# Editing a nanobody against NusA

The target is the probable transcription termination protein NusA from *Thermoplasma acidophilum*.

Target sequence: MEMNEITVDNETMAHIAIFEKIARIELMECVENEDMILFVVGEHKMAEMFRKNKEVISQLKEKINKHILVAEVSRDLLTFVRNIFFRYGVNEIQISWKNNRTDIVVGVKPEEIGKVIGKEGKNIKLFKDAVSRYFNVNSISVKQ

Starting nanobody, numbered sequentially along the chain: QVQLVESGGGLVQPGGSLRLSCAASGFDIEHSAMTWVRQAPGKGPEWIAVITSVGRKLRTDSTKGRFTISRDNAKNTLYLQMTSLKPEDTALYYCAKMSSDDDDKDYRGPGTQVTVSS

Computed backbone of the complex, before any changes:
Amino acid sequence: MEMNEITVDNETMAHIAIFEKIARIELMECVENEDMILFVVGEHKMAEMFRKNKEVISQLKEKINKHILVAEVSRDLLTFVRNIFFRYGVNEIQISWKNNRTDIVVGVKPEEIGKVIGKEGKNIKLFKDAVSRYFNVNSISVKQ
Amino acid sequence: QVQLVESGGGLVQPGGSLRLSCAASGFDIEHSAMTWVRQAPGKGPEWIAVITSVGRKLRTDSTKGRFTISRDNAKNTLYLQMTSLKPEDTALYYCAKMSSDDDDKDYRGPGTQVTVSS
Repeated sequence: MEMNEITVDNETMAHIAIFEKIARIELMECVENEDMILFVVGEHKMAEMFRKNKEVISQLKEKINKHILVAEVSRDLLTFVRNIFFRYGVNEIQISWKNNRTDIVVGVKPEEIGKVIGKEGKNIKLFKDAVSRYFNVNSISVKQ
Repeated sequence: QVQLVESGGGLVQPGGSLRLSCAASGFDIEHSAMTWVRQAPGKGPEWIAVITSVGRKLRTDSTKGRFTISRDNAKNTLYLQMTSLKPEDTALYYCAKMSSDDDDKDYRGPGTQVTVSS
């Protein structure tokens, strides 16, 4: 059922070890680029994490020089996307599909659009990669 | 006093297998993040595998799934099972305990040499 072993590169391995040391919960997935890192945790684990350590985000920031995001996984695609984009003030999620392709458009606060997209689209690609580990998704883009 | 002592290294032919052991004392490995690291001559340290404080196992992609971390909590011992060994795996292998506090030192053992050669 669950795999206890994950294969990652050396940098990501160090970041996962740091996360689980500080957060004291099991990590489901980790996706990162040069500017940000997204930690995906199990359902209901966000509350457990903050109950155990209210300083978890600040402590992670001290050890990892990247923008830190933590999101709960969900079996529901809409809920999972909402969880990922929560910190950007997500107010709209449009899901469409055609010919077995799922395309997602998210609406976020206007001042966050640039951060969500990232330079050369690297952040929106990271979010798409994270969702793609759990759902068959063709694209994720930001409503402008 | 925290101590870590590695064993099980040695000379092995390409394609062979080894099981490295790391005997821990002064703390319980069950509740600690433990790691195996290797250092080849002229290279920096490379993290091979981690077992986190919550029990999740991680491994580097560079070994292509040939190395597996495990532990025996009753013996307070960490293991690295190495298979299909290659000459590029030649290195000093050591285990380490990561501290949970910023001011505490990380602890490592003296290491055990693994040499893969015909």

All structures and outcomes here are computed predictions, untested by experiment.

## 1. A33L, K57I

Together, A33L in CDR1 and K57I in CDR2 are expected to make no difference. The nanobody has no reliable placement on NusA before or after these hydrophobic edits, so the starting design remains the template, the best design so far.

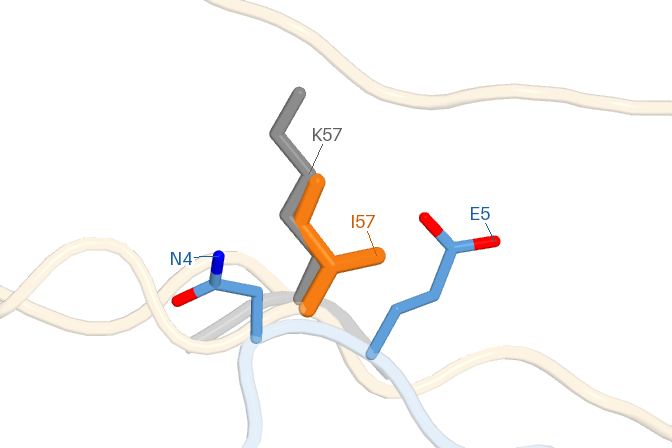
K57I near target Asn4 and Glu5 (blue), with the old binder laid onto the new pose, the old side chain gray and the new one orange. Throughout, dashed lines are the polar contacts of just the one model drawn; the text goes by what most predictions agree on, which may be fewer bonds.

## 2. V54R, R59S

V54R and R59S move a positive charge along CDR2, with no benefit expected. How the binder docks remains uncertain.

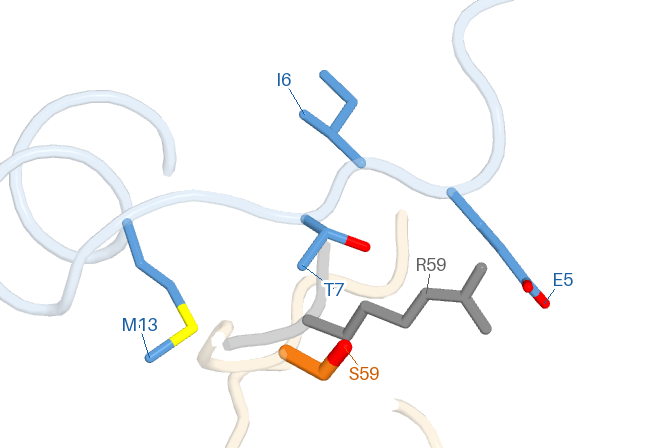
R59S beside target Glu5, Ile6, Thr7 and Met13.

## 3. S53W, V54N, R59M, S99E

This candidate combines S53W, V54N and R59M in CDR2 with S99E in CDR3 and is expected to fare as poorly as the template. It offers no dependable contacts to interpret.

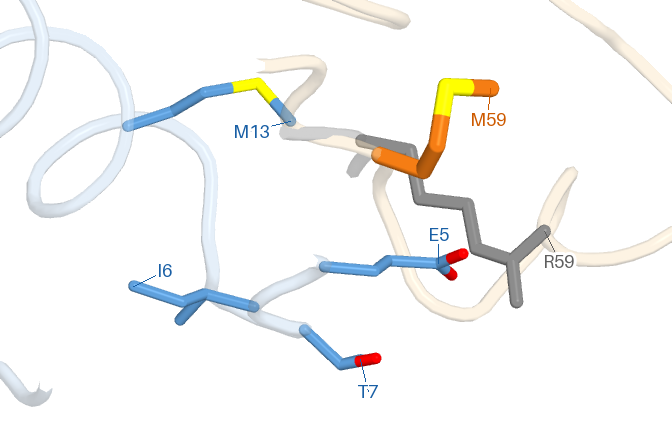
R59M with target Glu5, Ile6, Thr7 and Met13.

## 4. R59W, D102Q

No improvement is expected from R59W in CDR2 with D102Q in CDR3. Trading two charges for an aromatic group and an amide leaves the placement unresolved.

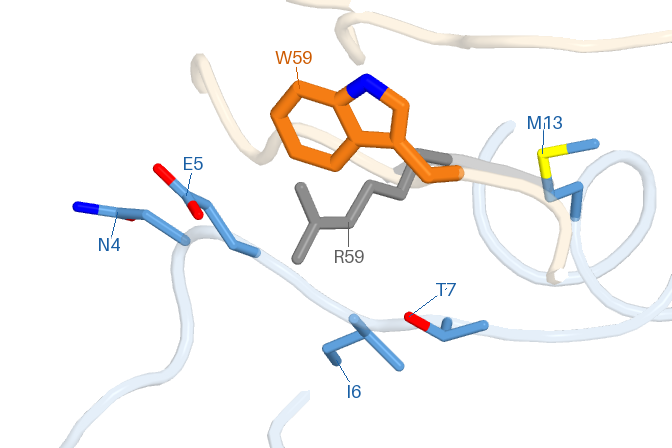
R59W near target Asn4 through Thr7 and Met13.

## 5. V54M, R56F, K57T, R59T

V54M, R56F, K57T and R59T strip positive charge from CDR2 and are expected neither to help nor to hurt. The pose is still doubtful.

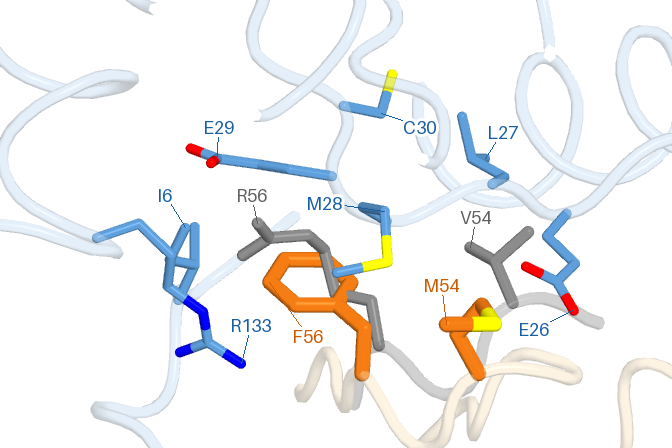
R56F and V54M near target Glu26 through Cys30, with the old binder overlaid.

## 6. V54W, S100D

V54W in CDR2 and S100D in CDR3 are expected to leave matters unchanged. The added bulk and charge yield no convincing pose, and the starting design is still the template.

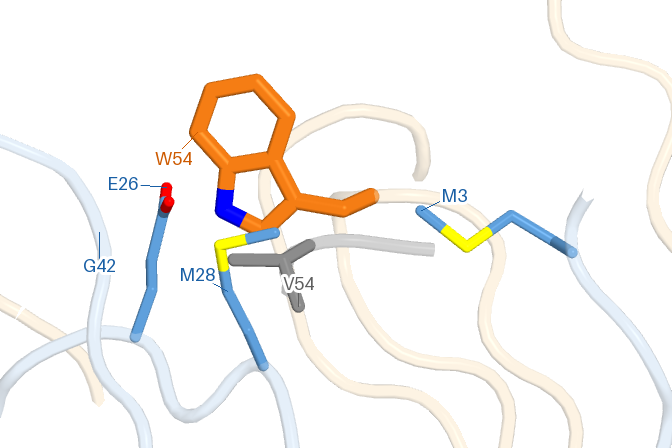
V54W near target Met3, Glu26 and Met28, with the old binder overlaid.

## 7. S53H, L58F

S53H and L58F, both in CDR2, are expected to help greatly. A credible pose appears. Binder His53 hydrogen-bonds to target Glu20 and rests against Arg24 and Ile25, while binder Phe58 nestles among target Ile6, Met13, Ile16, Leu27 and Glu29.

The phenyl ring plausibly fills this largely hydrophobic patch better than leucine, and histidine offers reach and a flat face that serine lacks. Neither edit is tested alone, and both enter the template.

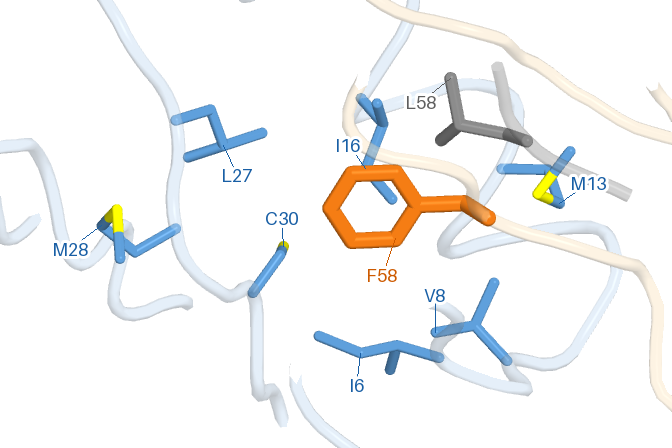
L58F among target Ile6, Val8, Met13, Ile16 and Leu27.

## 8. A33K, F58Q, D101W, D106W

Little net change is expected from A33K, F58Q, D101W and D106W, which span all three loops. The pose shifts, and binder Gln58 reaches only target Ile6 and Val8. Binder Trp106 gives up the salt bridge to target Lys21. In possible compensation, binder Lys33 pairs with target Glu20, and Trp101 covers target Glu20, Lys21 and Arg24 through Glu26. The template stays.

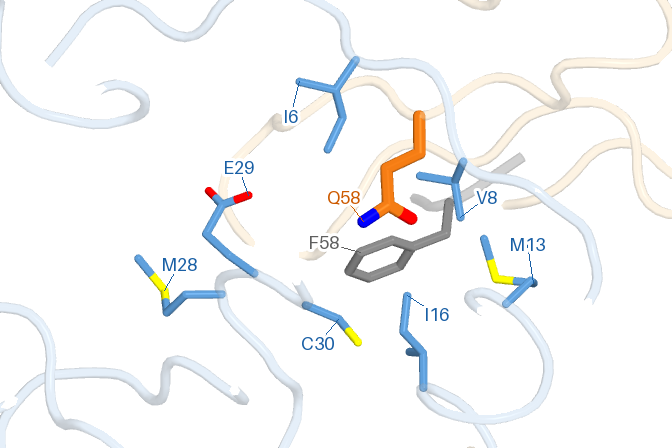
F58Q with target Ile6, Val8, Met13 and Ile16.

## 9. H53K, M98Q, S100D, D102P

H53K, with the CDR3 edits M98Q, S100D and D102P, is expected to hurt badly. Binder Lys53 loses histidine's hydrogen bond to target Glu20 and brings positive charge close to target Arg24. That may outweigh the new contacts of binder Gln98 with the backbone of target Ala17 and of Pro102 with target Lys21.

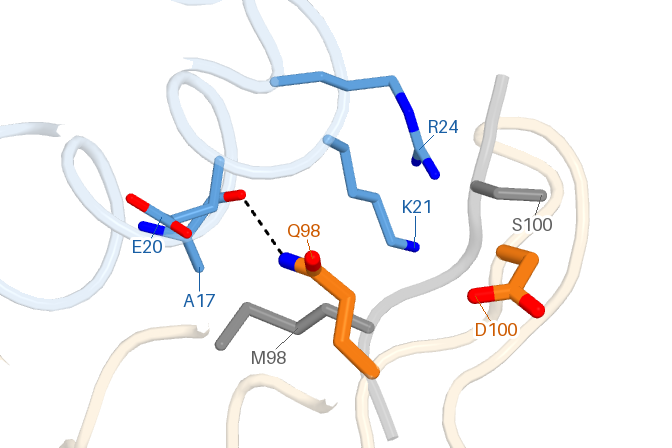
M98Q and S100D near target Ala17, Glu20, Lys21 and Arg24.

## 10. A33L, K57I

On the current template, A33L and K57I are expected to hurt. Binder Leu33 touches target Glu20 just as alanine does, and Ile57 adds a backbone hydrogen bond with target Asn4. Nearby, however, binder Arg59 loses contact with target Glu5 and a hydrogen bond to Thr7, which may account for the setback.

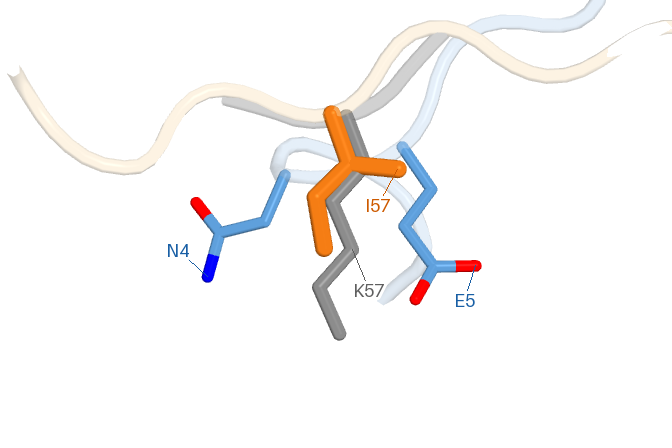
K57I beside target Asn4 and Glu5.

## 11. A33L, V54T, K57I, S100D

Joined by V54T and S100D, A33L and K57I are expected to help. Binder Leu33 now reaches target Ala17 as well as Glu20, and Ile57 again pairs with the target backbone at Asn4 and Ile6.

Only V54T and S100D separate this from candidate 10, yet their own contacts do not explain the reversal: binder residue 54 still leans on target Glu26, and residue 100 still grazes target Arg24. All four edits carry forward.

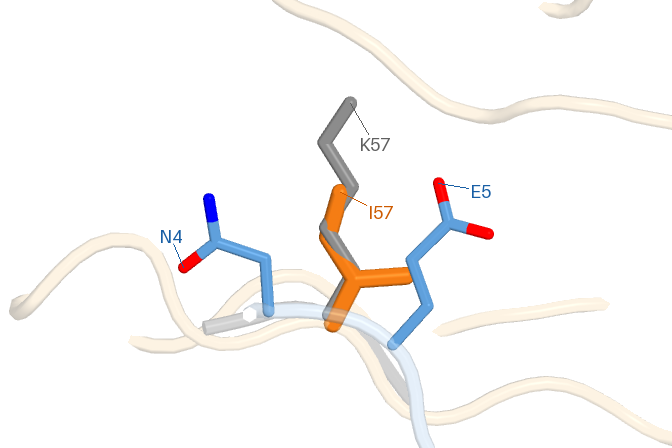
K57I with target Asn4 and Glu5.

## 12. M98N, S99G

M98N and S99G in CDR3 are expected to help substantially. Where methionine only brushes target Ala17, binder Asn98 sits against it and hydrogen-bonds to its backbone. Binder Gly99 makes little contact, but the loop beyond engages. Its Asp101 and Asp106 form salt bridges with target Arg24 and Lys21, respectively, and its Asp104 gains a backbone hydrogen bond to that lysine.

A shorter polar residue beside a flexible glycine may let this acidic loop settle against the target's basic residues. The pair joins the template.

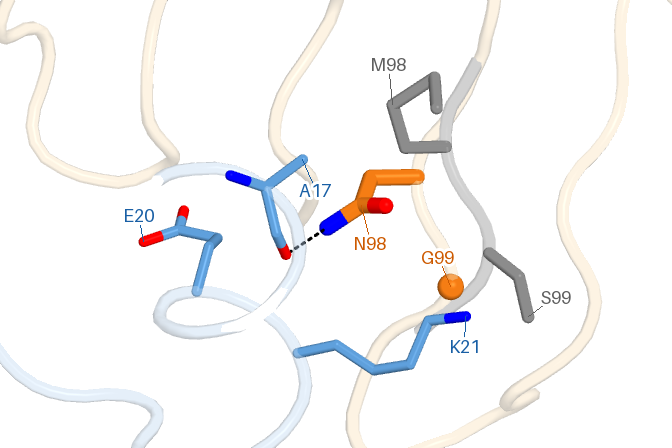
M98N and S99G near target Ala17, Glu20 and Lys21.

## 13. T54D, R56T

The CDR2 edits T54D and R56T are expected to hurt considerably. Binder Asp54 gains a hydrogen bond to the backbone of target Glu26, but puts two acids together, a likely cost. Binder residue 56 switches its hydrogen bond from the target backbone at Met3 to Leu27, and packing is lost at target Met13, Ala17 and Arg24.

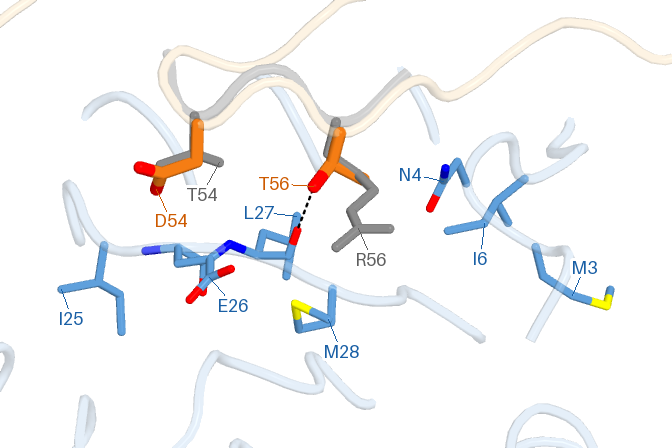
R56T and T54D near target Met3, Glu26, Leu27 and Met28.

## 14. D102V, K105P

D102V and K105P in CDR3 are expected to be roughly neutral. Binder Val102 gains contact with target Ile22, while Pro105, like the lysine, has no lasting partner. The salt bridge to target Arg24 passes from binder Asp101 to Asp100, apparently an even trade. Neither edit is kept.

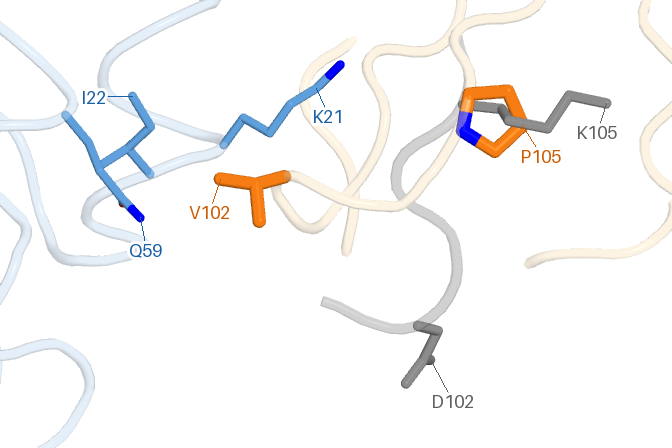
D102V and K105P near target Lys21, Ile22 and Gln59, with the old binder overlaid.

## 15. D28T, E30S, H31D, R56T

Little effect is expected from D28T, E30S and H31D in CDR1 plus R56T. Binder positions 28 and 30 stay off the interface, and Asp31 keeps the backbone hydrogen bond to target Arg24. Binder Thr56 again bonds to the backbone of target Leu27. Its tolerance here points toward T54D as the trouble in candidate 13, without proving it. The template is unchanged.

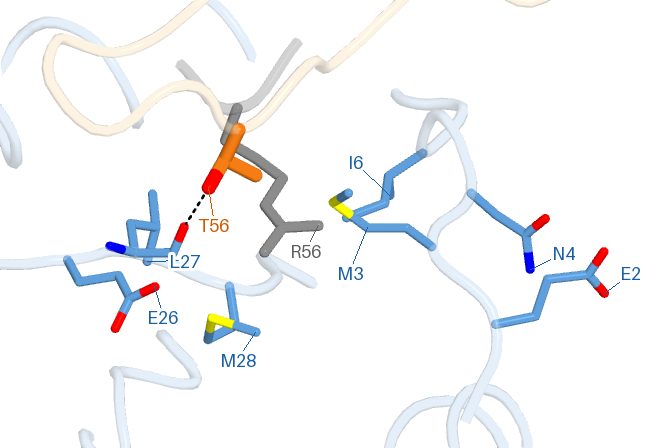
R56T with target Met3, Leu27 and Met28.

## 16. H31D, H53R

H31D paired with H53R is expected to hurt. Binder Arg53 forms a salt bridge with target Glu20 but also approaches the like-charged Arg24. Although it bonds to that arginine's backbone, binder Asp31 and Asp101 lose their links to the same residue, so repulsion may be unsettling the site.

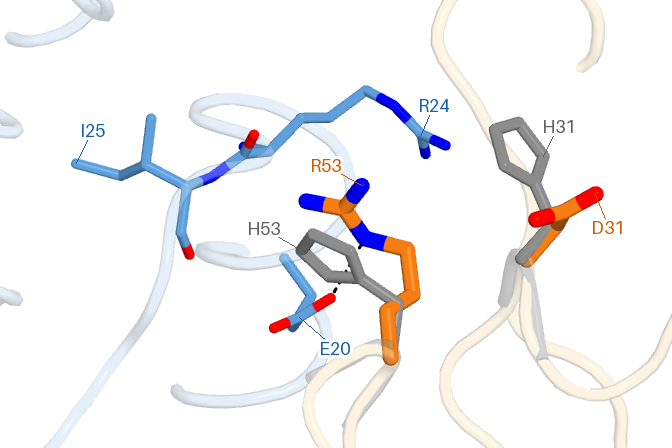
H53R and H31D near target Glu20, Arg24 and Ile25.

## 17. R59Y, D101L

With R59Y and D101L, the candidate is expected to about match the template. Salt bridges to target Glu5 and Arg24 disappear, as does backbone pairing with target Ile6. Perhaps offsetting this, binder Leu101 meets target Ile22, and Arg56 gains a salt bridge with target Glu29. The edits are not carried forward.

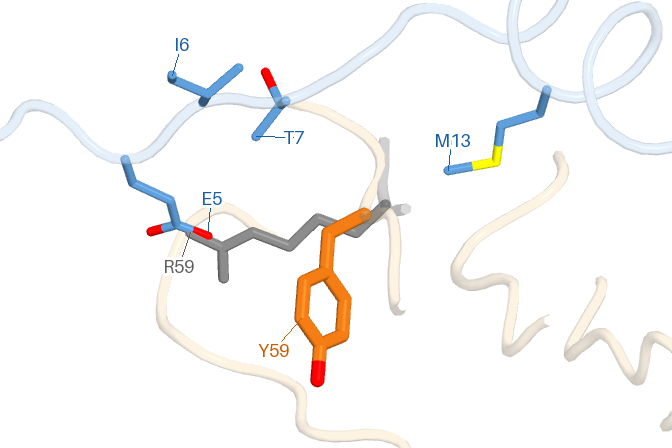
R59Y beside target Glu5, Ile6, Thr7 and Met13.

## 18. T52K, F58Y

T52K and F58Y in CDR2 are expected to hurt severely. The binder can no longer be placed reliably. Lysine may be too long for threonine's spot against target Glu20, or tyrosine's hydroxyl may suit the hydrophobic patch poorly. The two possibilities cannot be separated here.

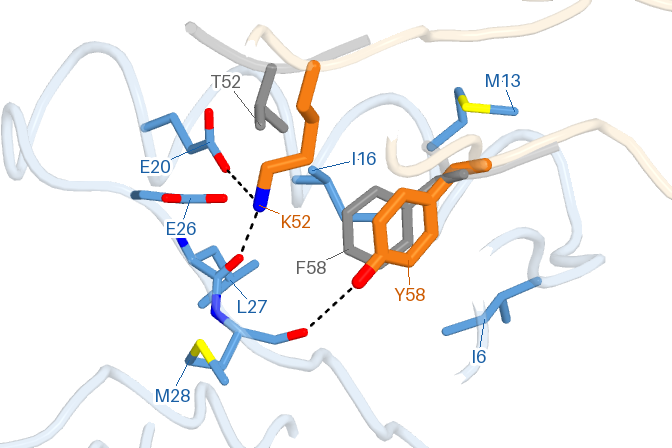
F58Y and T52K near target Ile6, Ile16, Glu20 and Leu27.

## 19. H31D, H53K

Combining H31D with H53K is expected to hurt a great deal. Binder Lys53 only skims target Glu20, losing histidine's hydrogen bonds and packing, and Asp31 lets go of target Arg24. Since candidate 15 tolerates H31D, the lysine is the likelier cause.

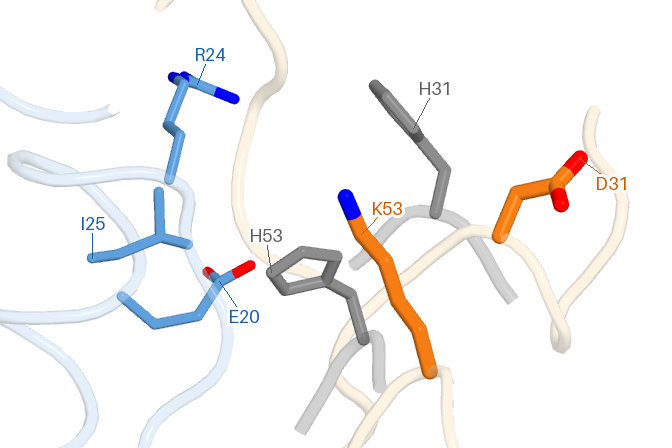
H53K and H31D near target Glu20, Arg24 and Ile25.

## What the predictions favor

The best design is candidate 12, which carries A33L, S53H, V54T, K57I, L58F, M98N, S99G and S100D. Together these edits are expected to help greatly and give a confidently predicted interface.

Final sequence: QVQLVESGGGLVQPGGSLRLSCAASGFDIEHSLMTWVRQAPGKGPEWIAVITHTGRIFRTDSTKGRFTISRDNAKNTLYLQMTSLKPEDTALYYCAKNGDDDDDKDYRGPGTQVTVSS

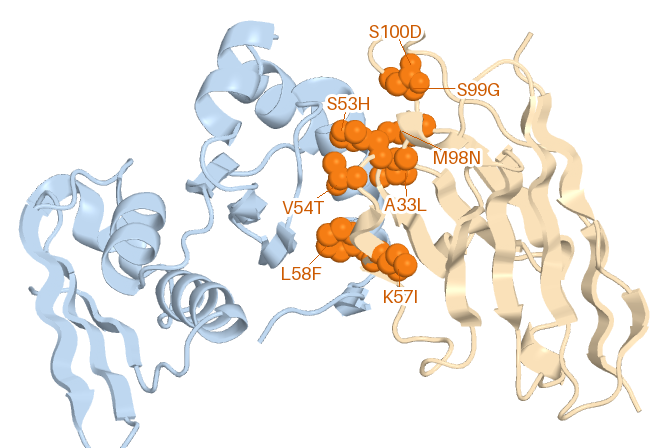
The final complex, with the target pale blue, the binder pale orange and side chains that differ from the start as orange spheres.

The predictions favor an interface built around CDR2, with phenylalanine at binder position 58 in the hydrophobic patch of target Ile6, Val8, Ile16 and Leu27. At binder position 53 they favor histidine, which can hydrogen-bond to target Glu20 while lying against Arg24. Binder residues 57 and 59 pair with the target strand through their backbones, and framework Trp47 covers the target helix from Asn10 to Ala17.

In CDR3, they favor Asn98 with Gly99, followed by acidic residues that meet target Lys21 and Arg24. Binder positions 28, 30, 102 and 105 appear tolerant of change.

They argue against lysine or arginine at binder position 53, probably an acid at 54, and the combination of Lys52 with Tyr58. Each preference is inferred from edits made in groups.